The target is the iron-only hydrogenase system regulator from an unclassified Anaerotignum.

Target sequence, possibly a single domain: MSQAAIISVILKNPQESQSAFNAIVSEYHSTIQGRMGIPYKKGTIALISLIIVAQIDTINEFVGKVRNIENVVVNANIAEDNIN

Starting nanobody, numbered sequentially rather than by an antibody scheme: QVQLQESGGGLVMTGGSLRLSCAVSGRIDDRFGVAWFRQAPGKEREFVSGMSWSDGTTYSADSVKDRFTISRDKTKNTVYLQMNSLKPEDTAVYYCAATLFVSSPGSFHPFFIDYWGQGTQVTVSS

Structure prediction before any mutation:
């Protein structure tokens, strides 16, 4: 059963981490509904929001891969957990 | 799973025109975006112009928006950059770039580019 998640990501050093992050986004492209982001503080930080719809195991796998990137903060908010 | 192939670069005189092409192969959906970047020797890569594939919305850097026009042909899966009134300062390697999720002008920041072409040289001589 698919669930929806709002995922926030902060890249604290995007020059080093954006390639790895974008590769993970491409890997999960079919489950990601959108990615929005801005460079912050003249691009020393990247602020990113994602919406993913997938099985919970897939969402957790995505979050885990992103969390393994150095200098990344990631948080997931599962919609069903917060509206029930 | 997306590939980008630029063509149309070359030598052109100041004041002249040139049209670049970018052939897109692979999966394209409603949120796909394509952009042109350029990099002059010793300079950082900079955004030139970009567009949303589905609705044709365009975004251009202020320095080129009166001279350069981005367009696409959906039947050929090709994006174009029409460059008019060329100046020596426009000399650079021009790159086609793609983002999987276009939603705003910020979607074309290099941090959010998912695929890059290999580039084509444009040289504007006096």
């Amino acid at each position: 059963m698919s669930q929806a998640a709002i995922i926030s990501v902060i890249l604290k050093n995007p020059q080093e981490s954006q390639s790895a992050f974008n590769a993970i986004v491409s890997e999960y492209h079919s489950t990601i509904q959108g990615r929005m982001g801005i460079p912050y503080k003249k691009g020393t930080i990247a602020l990113i929001s994602l919406i993913i719809v997938a099985q919970i195991d897939t969402i957790n796998e995505f979050v885990g891969k992103v969390r393994n990137i150095e200098n990344v903060v990631v948080n997931a908010n599962i919609a069903e957990d917060n509206i029930n | 799973q997306v590939q980008l192939q630029e063509s149309g670069g070359g030598l052109v005189m100041t004041g002249g025109s040139l049209r670049l092409s970018c052939a897109v192969s692979g999966r394209i959906d409603d949120r796909f975006g394509v952009a042109w970047f350029r990099q002059a020797p010793g300079k950082e890569r900079e955004f030139v112009s970009g567009m949303s594939w589905s609705d044709g919305t365009t975004y251009s850097a202020d320095s080129v928006k009166d001279r350069f026009t981005i367009s696409r042909d959906k039947t050929k899966n090709t994006v174009y950059l029409q460059m008019n009134s060329l100046k020596p300062e426009d000399t650079a390697v021009y790159y086609c770039a793609a983002t999987l999720f276009v939603s705003s002008p910020g979607s074309f920041h290099p941090f959010f580019i998912d695929y890059w072409g290999q580039g084509t040289q444009v040289t504007v001589s006096s």

All structures and binding outcomes here are computed predictions, not laboratory measurements.

## Position 27

Problem: What happens with R to N at position 27, in the binder's CDR1 loop?

Solution: The variant ranks about the same as the starting design, which remains the baseline. Neither arginine nor asparagine keeps a steady contact with the target here.

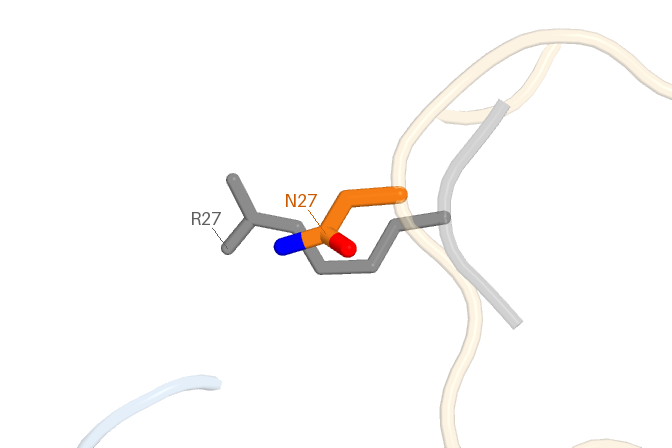
R to N at position 27, with the old side chain gray and the new one orange; target residues, blue in close-ups, are too distant to appear. Dashes in these pictures mark polar contacts in a single prediction; the text counts only contacts that most of the models share.

## Position 101

Problem: How does F to E at position 101, in CDR3, fare?

Solution: It ranks worse and is dropped. F101 lies against the target's V25, H29, I32, Q33, G34 and R35, whereas the variant cannot be placed reliably. A charged carboxylate is probably a poor substitute for the broad ring covering this patch.

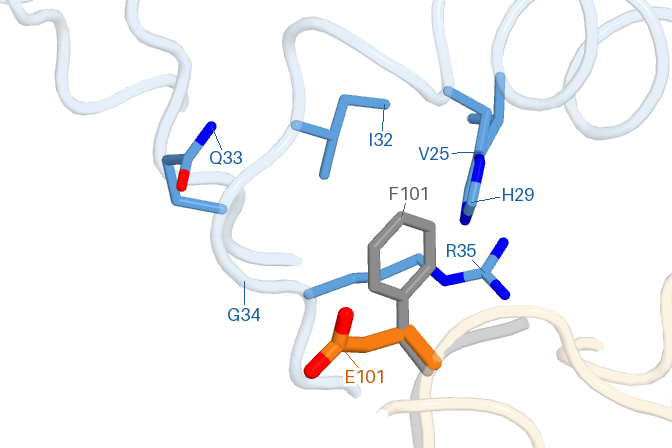
F to E at position 101, beside target V25, H29 and I32 to R35.

## Position 100

Problem: What does L to T at position 100, in CDR3, do?

Solution: It is predicted to weaken binding, so the baseline stands. L100 rests on S26 and H29 of a target helix. The shorter, more polar threonine may cover them less well, though its pose is uncertain.

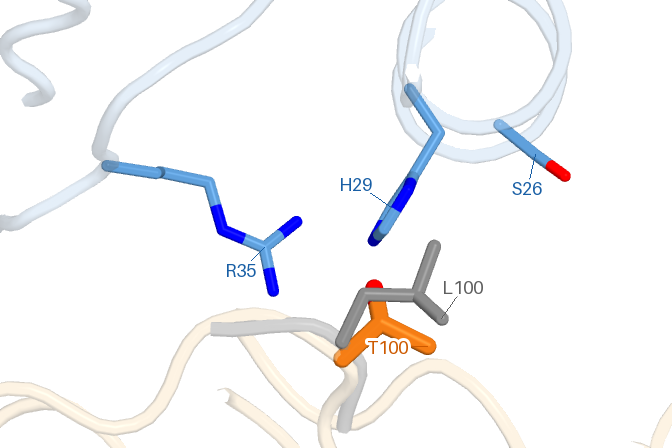
L to T at position 100, with target S26, H29 and R35.

## Positions 106, 109, 111 and 114

Problem: What if CDR3 takes G to S at position 106, H to R at 109, F to Y at 111 and D to E at 114?

Solution: The combination underperforms in silico and is set aside. In the baseline, G106 grazes target G37, H109 meets P39, F111 covers a patch including P14 and P39, and D114 forms a salt bridge with R35. The variant has no dependable pose, and no single mutation can be blamed.

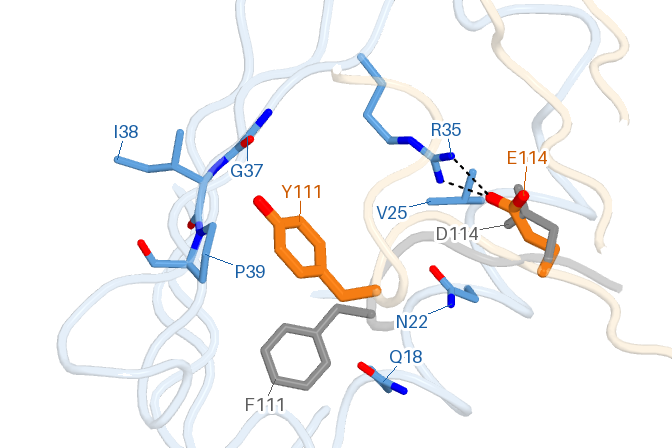
F to Y at position 111 and D to E at 114, near target Q18, N22, R35 and P39.

## Position 111

Problem: What does F to Y at position 111 do alone?

Solution: It ranks better and becomes the baseline. The ring keeps its contacts with target P14, Q15, Q18, P39 and G43, though not A46, and the backbone still hydrogen bonds to N22. Tyrosine adds a hydrogen bond to the backbone of target G43, while binder I113 gains a backbone hydrogen bond to N22. The added hydroxyl plausibly anchors the ring against the target's loop.

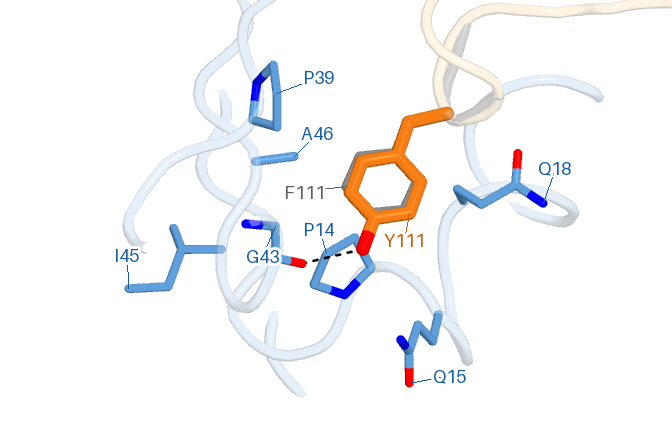
F to Y at position 111, among target P14, Q15, Q18, P39 and G43.

## Position 112

Problem: What follows from Q replacing the ring in CDR3, as F to Q at position 112?

Solution: Binding is predicted to weaken greatly, and F112 stays. Its ring sits against G37, I38 and I48 on the target's strands, and its backbone hydrogen bonds to R35. No reliable complex emerges with glutamine, whose polar amide likely suits this nonpolar surface poorly.

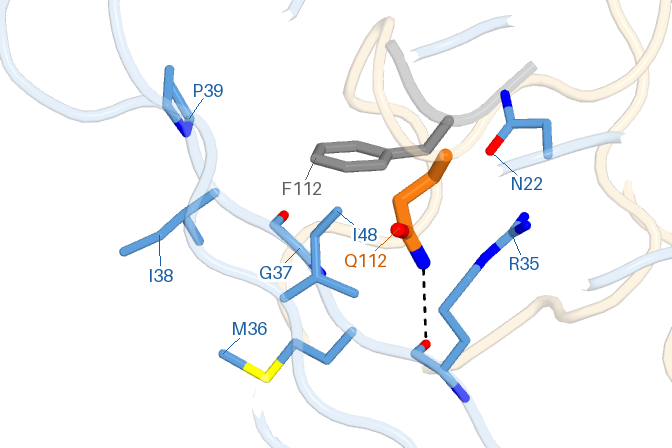
F to Q at position 112, with target R35, G37, I38 and I48.

## Positions 99, 101, 112 and 114

Problem: How does CDR3 respond to T to I at position 99, F to L at 101, F to I at 112 and D to W at 114?

Solution: The variant ranks far worse and is discarded. It removes the groups through which T99 hydrogen bonds to target R35 and D114 pairs with its charge, along with the rings of F101 and F112. Any of these losses could matter, and the resulting pose is uncertain.

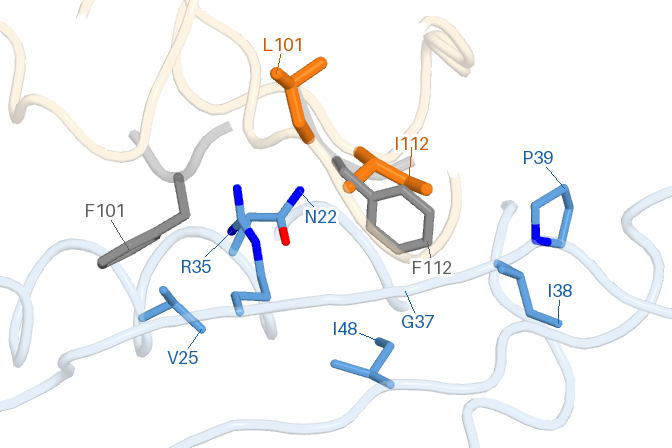
F to L at position 101 and F to I at 112, laid onto the baseline's pose near target V25, R35, I38 and I48.

## Positions 101, 110, 112 and 114

Problem: What about F to H at position 101, P to A at 110, F to Y at 112 and D to P at 114, all in CDR3?

Solution: Together they are predicted to impair binding severely, and none is kept. The rings at 101 and 112 become more polar, the charge facing target R35 disappears, and the proline that brushes target Q18 is replaced. Moving a proline may also reshape the loop, but without a trustworthy pose the cause stays open.

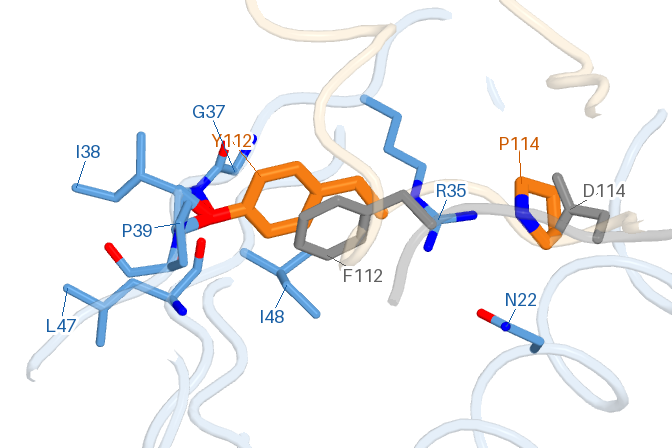
F to Y at position 112 and D to P at 114, near target N22, R35, I38 and I48.

## Position 104

Problem: What is the effect of S to N at position 104, in CDR3?

Solution: The ranking is essentially unchanged, so serine stays. S104 has no lasting target contact, while asparagine just reaches target M36 and G37, and binder R31 settles against Q33. These additions seem too light to matter.

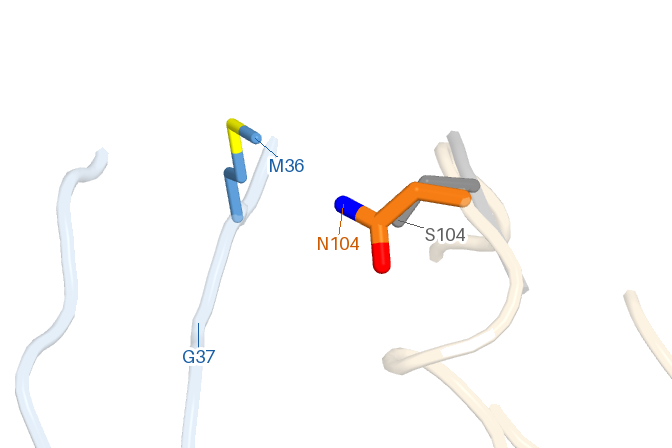
S to N at position 104, beside target M36 and G37.

## Position 100 again

Problem: How does L to D at position 100 compare with the baseline?

Solution: It ranks worse, and leucine is retained. Aspartate still meets target H29 but leaves S26. Binder R27 gains contact with H29, yet the hydrogen bonds from I113 to target N22 and from Y115 to target S26 vanish. Like threonine, aspartate suggests that this helix prefers a larger nonpolar partner.

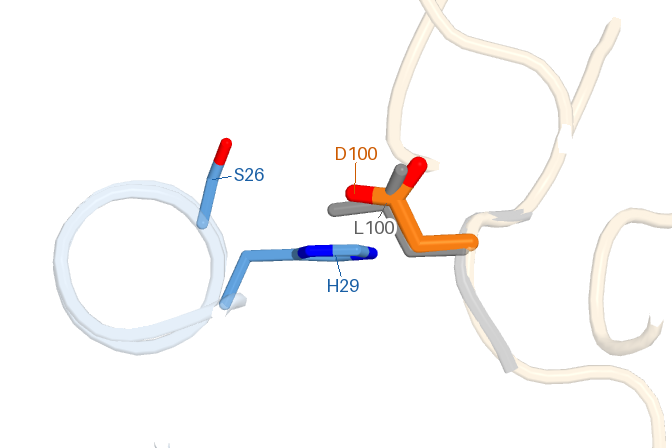
L to D at position 100, with target S26 and H29.

## Positions 52, 102, 103 and 110

Problem: What comes of S to V at position 52 in CDR2, with V to G at 102, S to G at 103 and P to E at 110 in CDR3?

Solution: This set underperforms badly in silico and is dropped. The old contacts hardly explain it: S52 and V102 have no stable ones, S103 skims target R35 and M36, and P110 skims Q18. The variant cannot be placed with confidence, perhaps because adding glycines and removing a proline loosens CDR3.

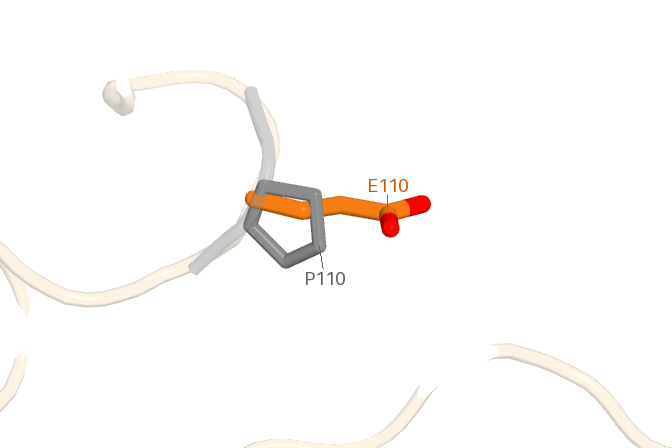
P to E at position 110, with no target residue near enough to draw.

## Position 112 again

Problem: How does F to W at position 112 fare?

Solution: It ranks far worse, leaving the baseline in place. Phenylalanine fits against target G37, I38 and I48, but tryptophan yields no convincing pose. Since both a polar amide and a bigger ring underperform, the site appears to select for size and shape as well as nonpolar character.

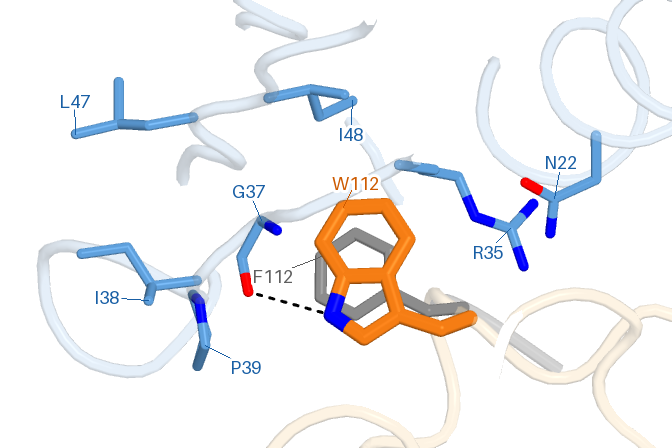
F to W at position 112, near target R35, G37, I38 and I48.

## Position 106

Problem: What does G to Q at position 106, in CDR3, bring?

Solution: It is predicted to strengthen binding greatly and joins the baseline. Glycine makes no steady contact, whereas glutamine reaches target I38, which binder F112 also touches. Its long side chain probably extends the cover over this nonpolar patch, and replacing glycine may steady the loop.

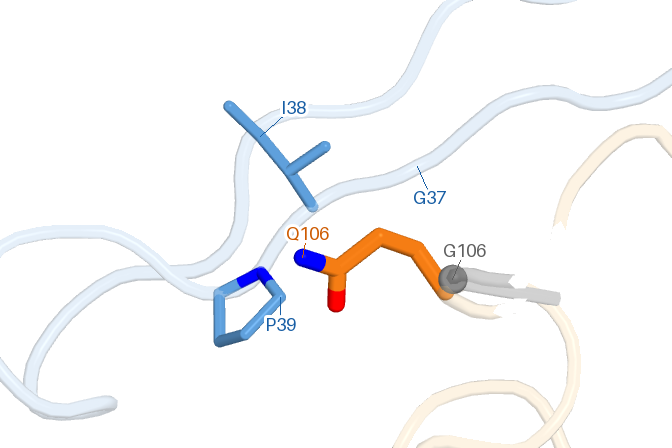
G to Q at position 106, beside target G37, I38 and P39.

## Positions 29, 101, 113 and 114

Problem: What if D to E at position 29 in CDR1 accompanies F to L at 101, I to S at 113 and D to E at 114 in CDR3?

Solution: The variant ranks far worse and is not kept. L101 retains only target I32 and R35 from the ring's broad patch, while binder L100 loses S26 and Q106 loses I38. Position 29 still grazes target H29, S113 keeps the backbone bond to N22, and E114 keeps the salt bridge to R35.

New contacts from E114 to target V25 and S26, and a hydrogen bond from binder E44 to Q15, do not compensate. Lost packing is a likely cause, though the mutations' effects cannot be separated.

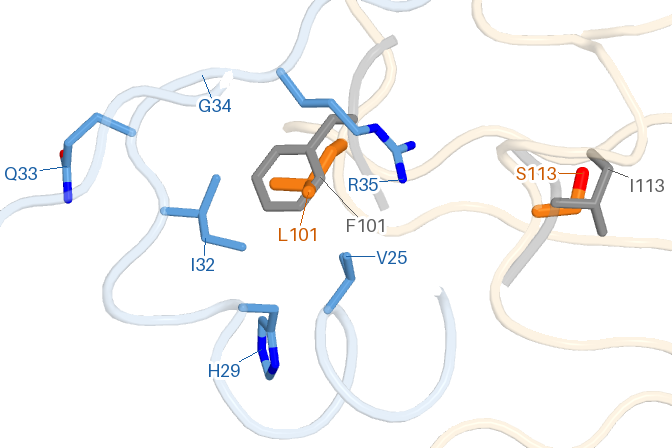
F to L at position 101 and I to S at 113, with target V25, H29 and I32 to R35.

## Positions 27, 30, 32 and 55

Problem: What results from R to N at position 27, D to N at 30 and F to L at 32 in CDR1, plus D to S at 55 in CDR2?

Solution: The variant outperforms the baseline in silico, and all four mutations carry forward. N27 hydrogen bonds to target H29, where R27 has no steady contact, and the other three positions have none before or after. The new bond may help, but the same mutation alone is neutral in the starting design, so credit belongs to the set.

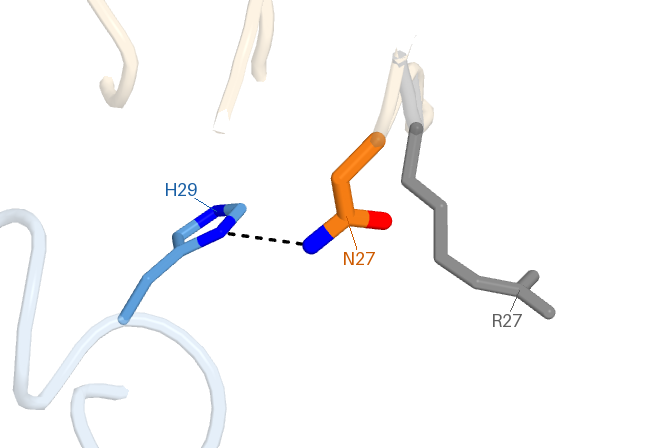
R to N at position 27, beside target H29.

## Position 113

Problem: What happens with I to H at position 113, in CDR3?

Solution: It is predicted to impair binding sharply, so isoleucine stays. The backbone hydrogen bond to target N22 fades to a glancing contact, and binder Y111 loses target P39. The new side chain may shift the loop, disturbing both its own backbone and a neighbor.

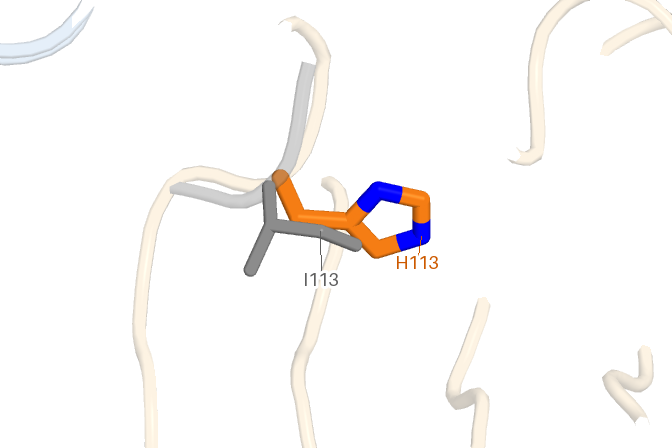
I to H at position 113, with no target residue close enough to show.

## The resulting design

The best design ranks far better than the start. It carries R to N at position 27, D to N at 30, F to L at 32, D to S at 55, G to Q at 106 and F to Y at 111.

Final sequence: QVQLQESGGGLVMTGGSLRLSCAVSGNIDNRLGVAWFRQAPGKEREFVSGMSWSSGTTYSADSVKDRFTISRDKTKNTVYLQMNSLKPEDTAVYYCAATLFVSSPQSFHPYFIDYWGQGTQVTVSS

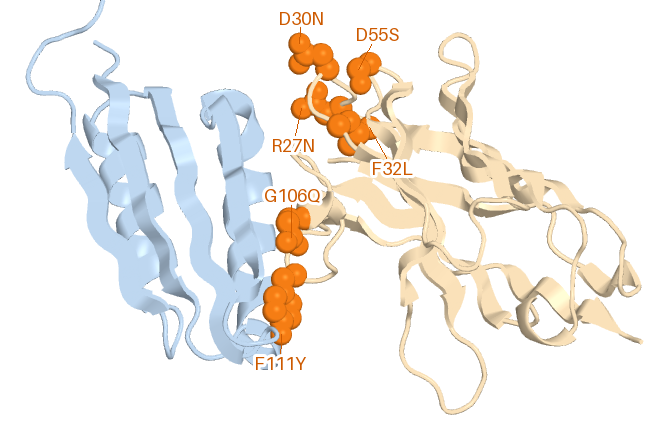
The whole final complex, with the target pale blue, the binder pale orange and side chains that differ from the start as orange spheres.

The predictions favor an interface carried by CDR3. They prefer phenylalanine at 101, between the target's helix and strand, and at 112, against target G37, I38 and I48. Leucine suits 100, glutamine at 106 adds contact with target I38, and tyrosine at 111 combines ring packing with a hydrogen bond to target G43.

Polar contacts surround this core in the model. Binder T99 and the acidic D114 hold target R35, Y115 bonds to S26, and the backbones of Y111 and I113 bond to N22. From CDR1, N27, D29 and R31 hydrogen bond to target H29.

The predictions argue against short polar residues at 100, glutamate at 101, glutamine or tryptophan at 112, and histidine at 113. They also discourage changing several CDR3 residues at once, since every such variant ranks lower.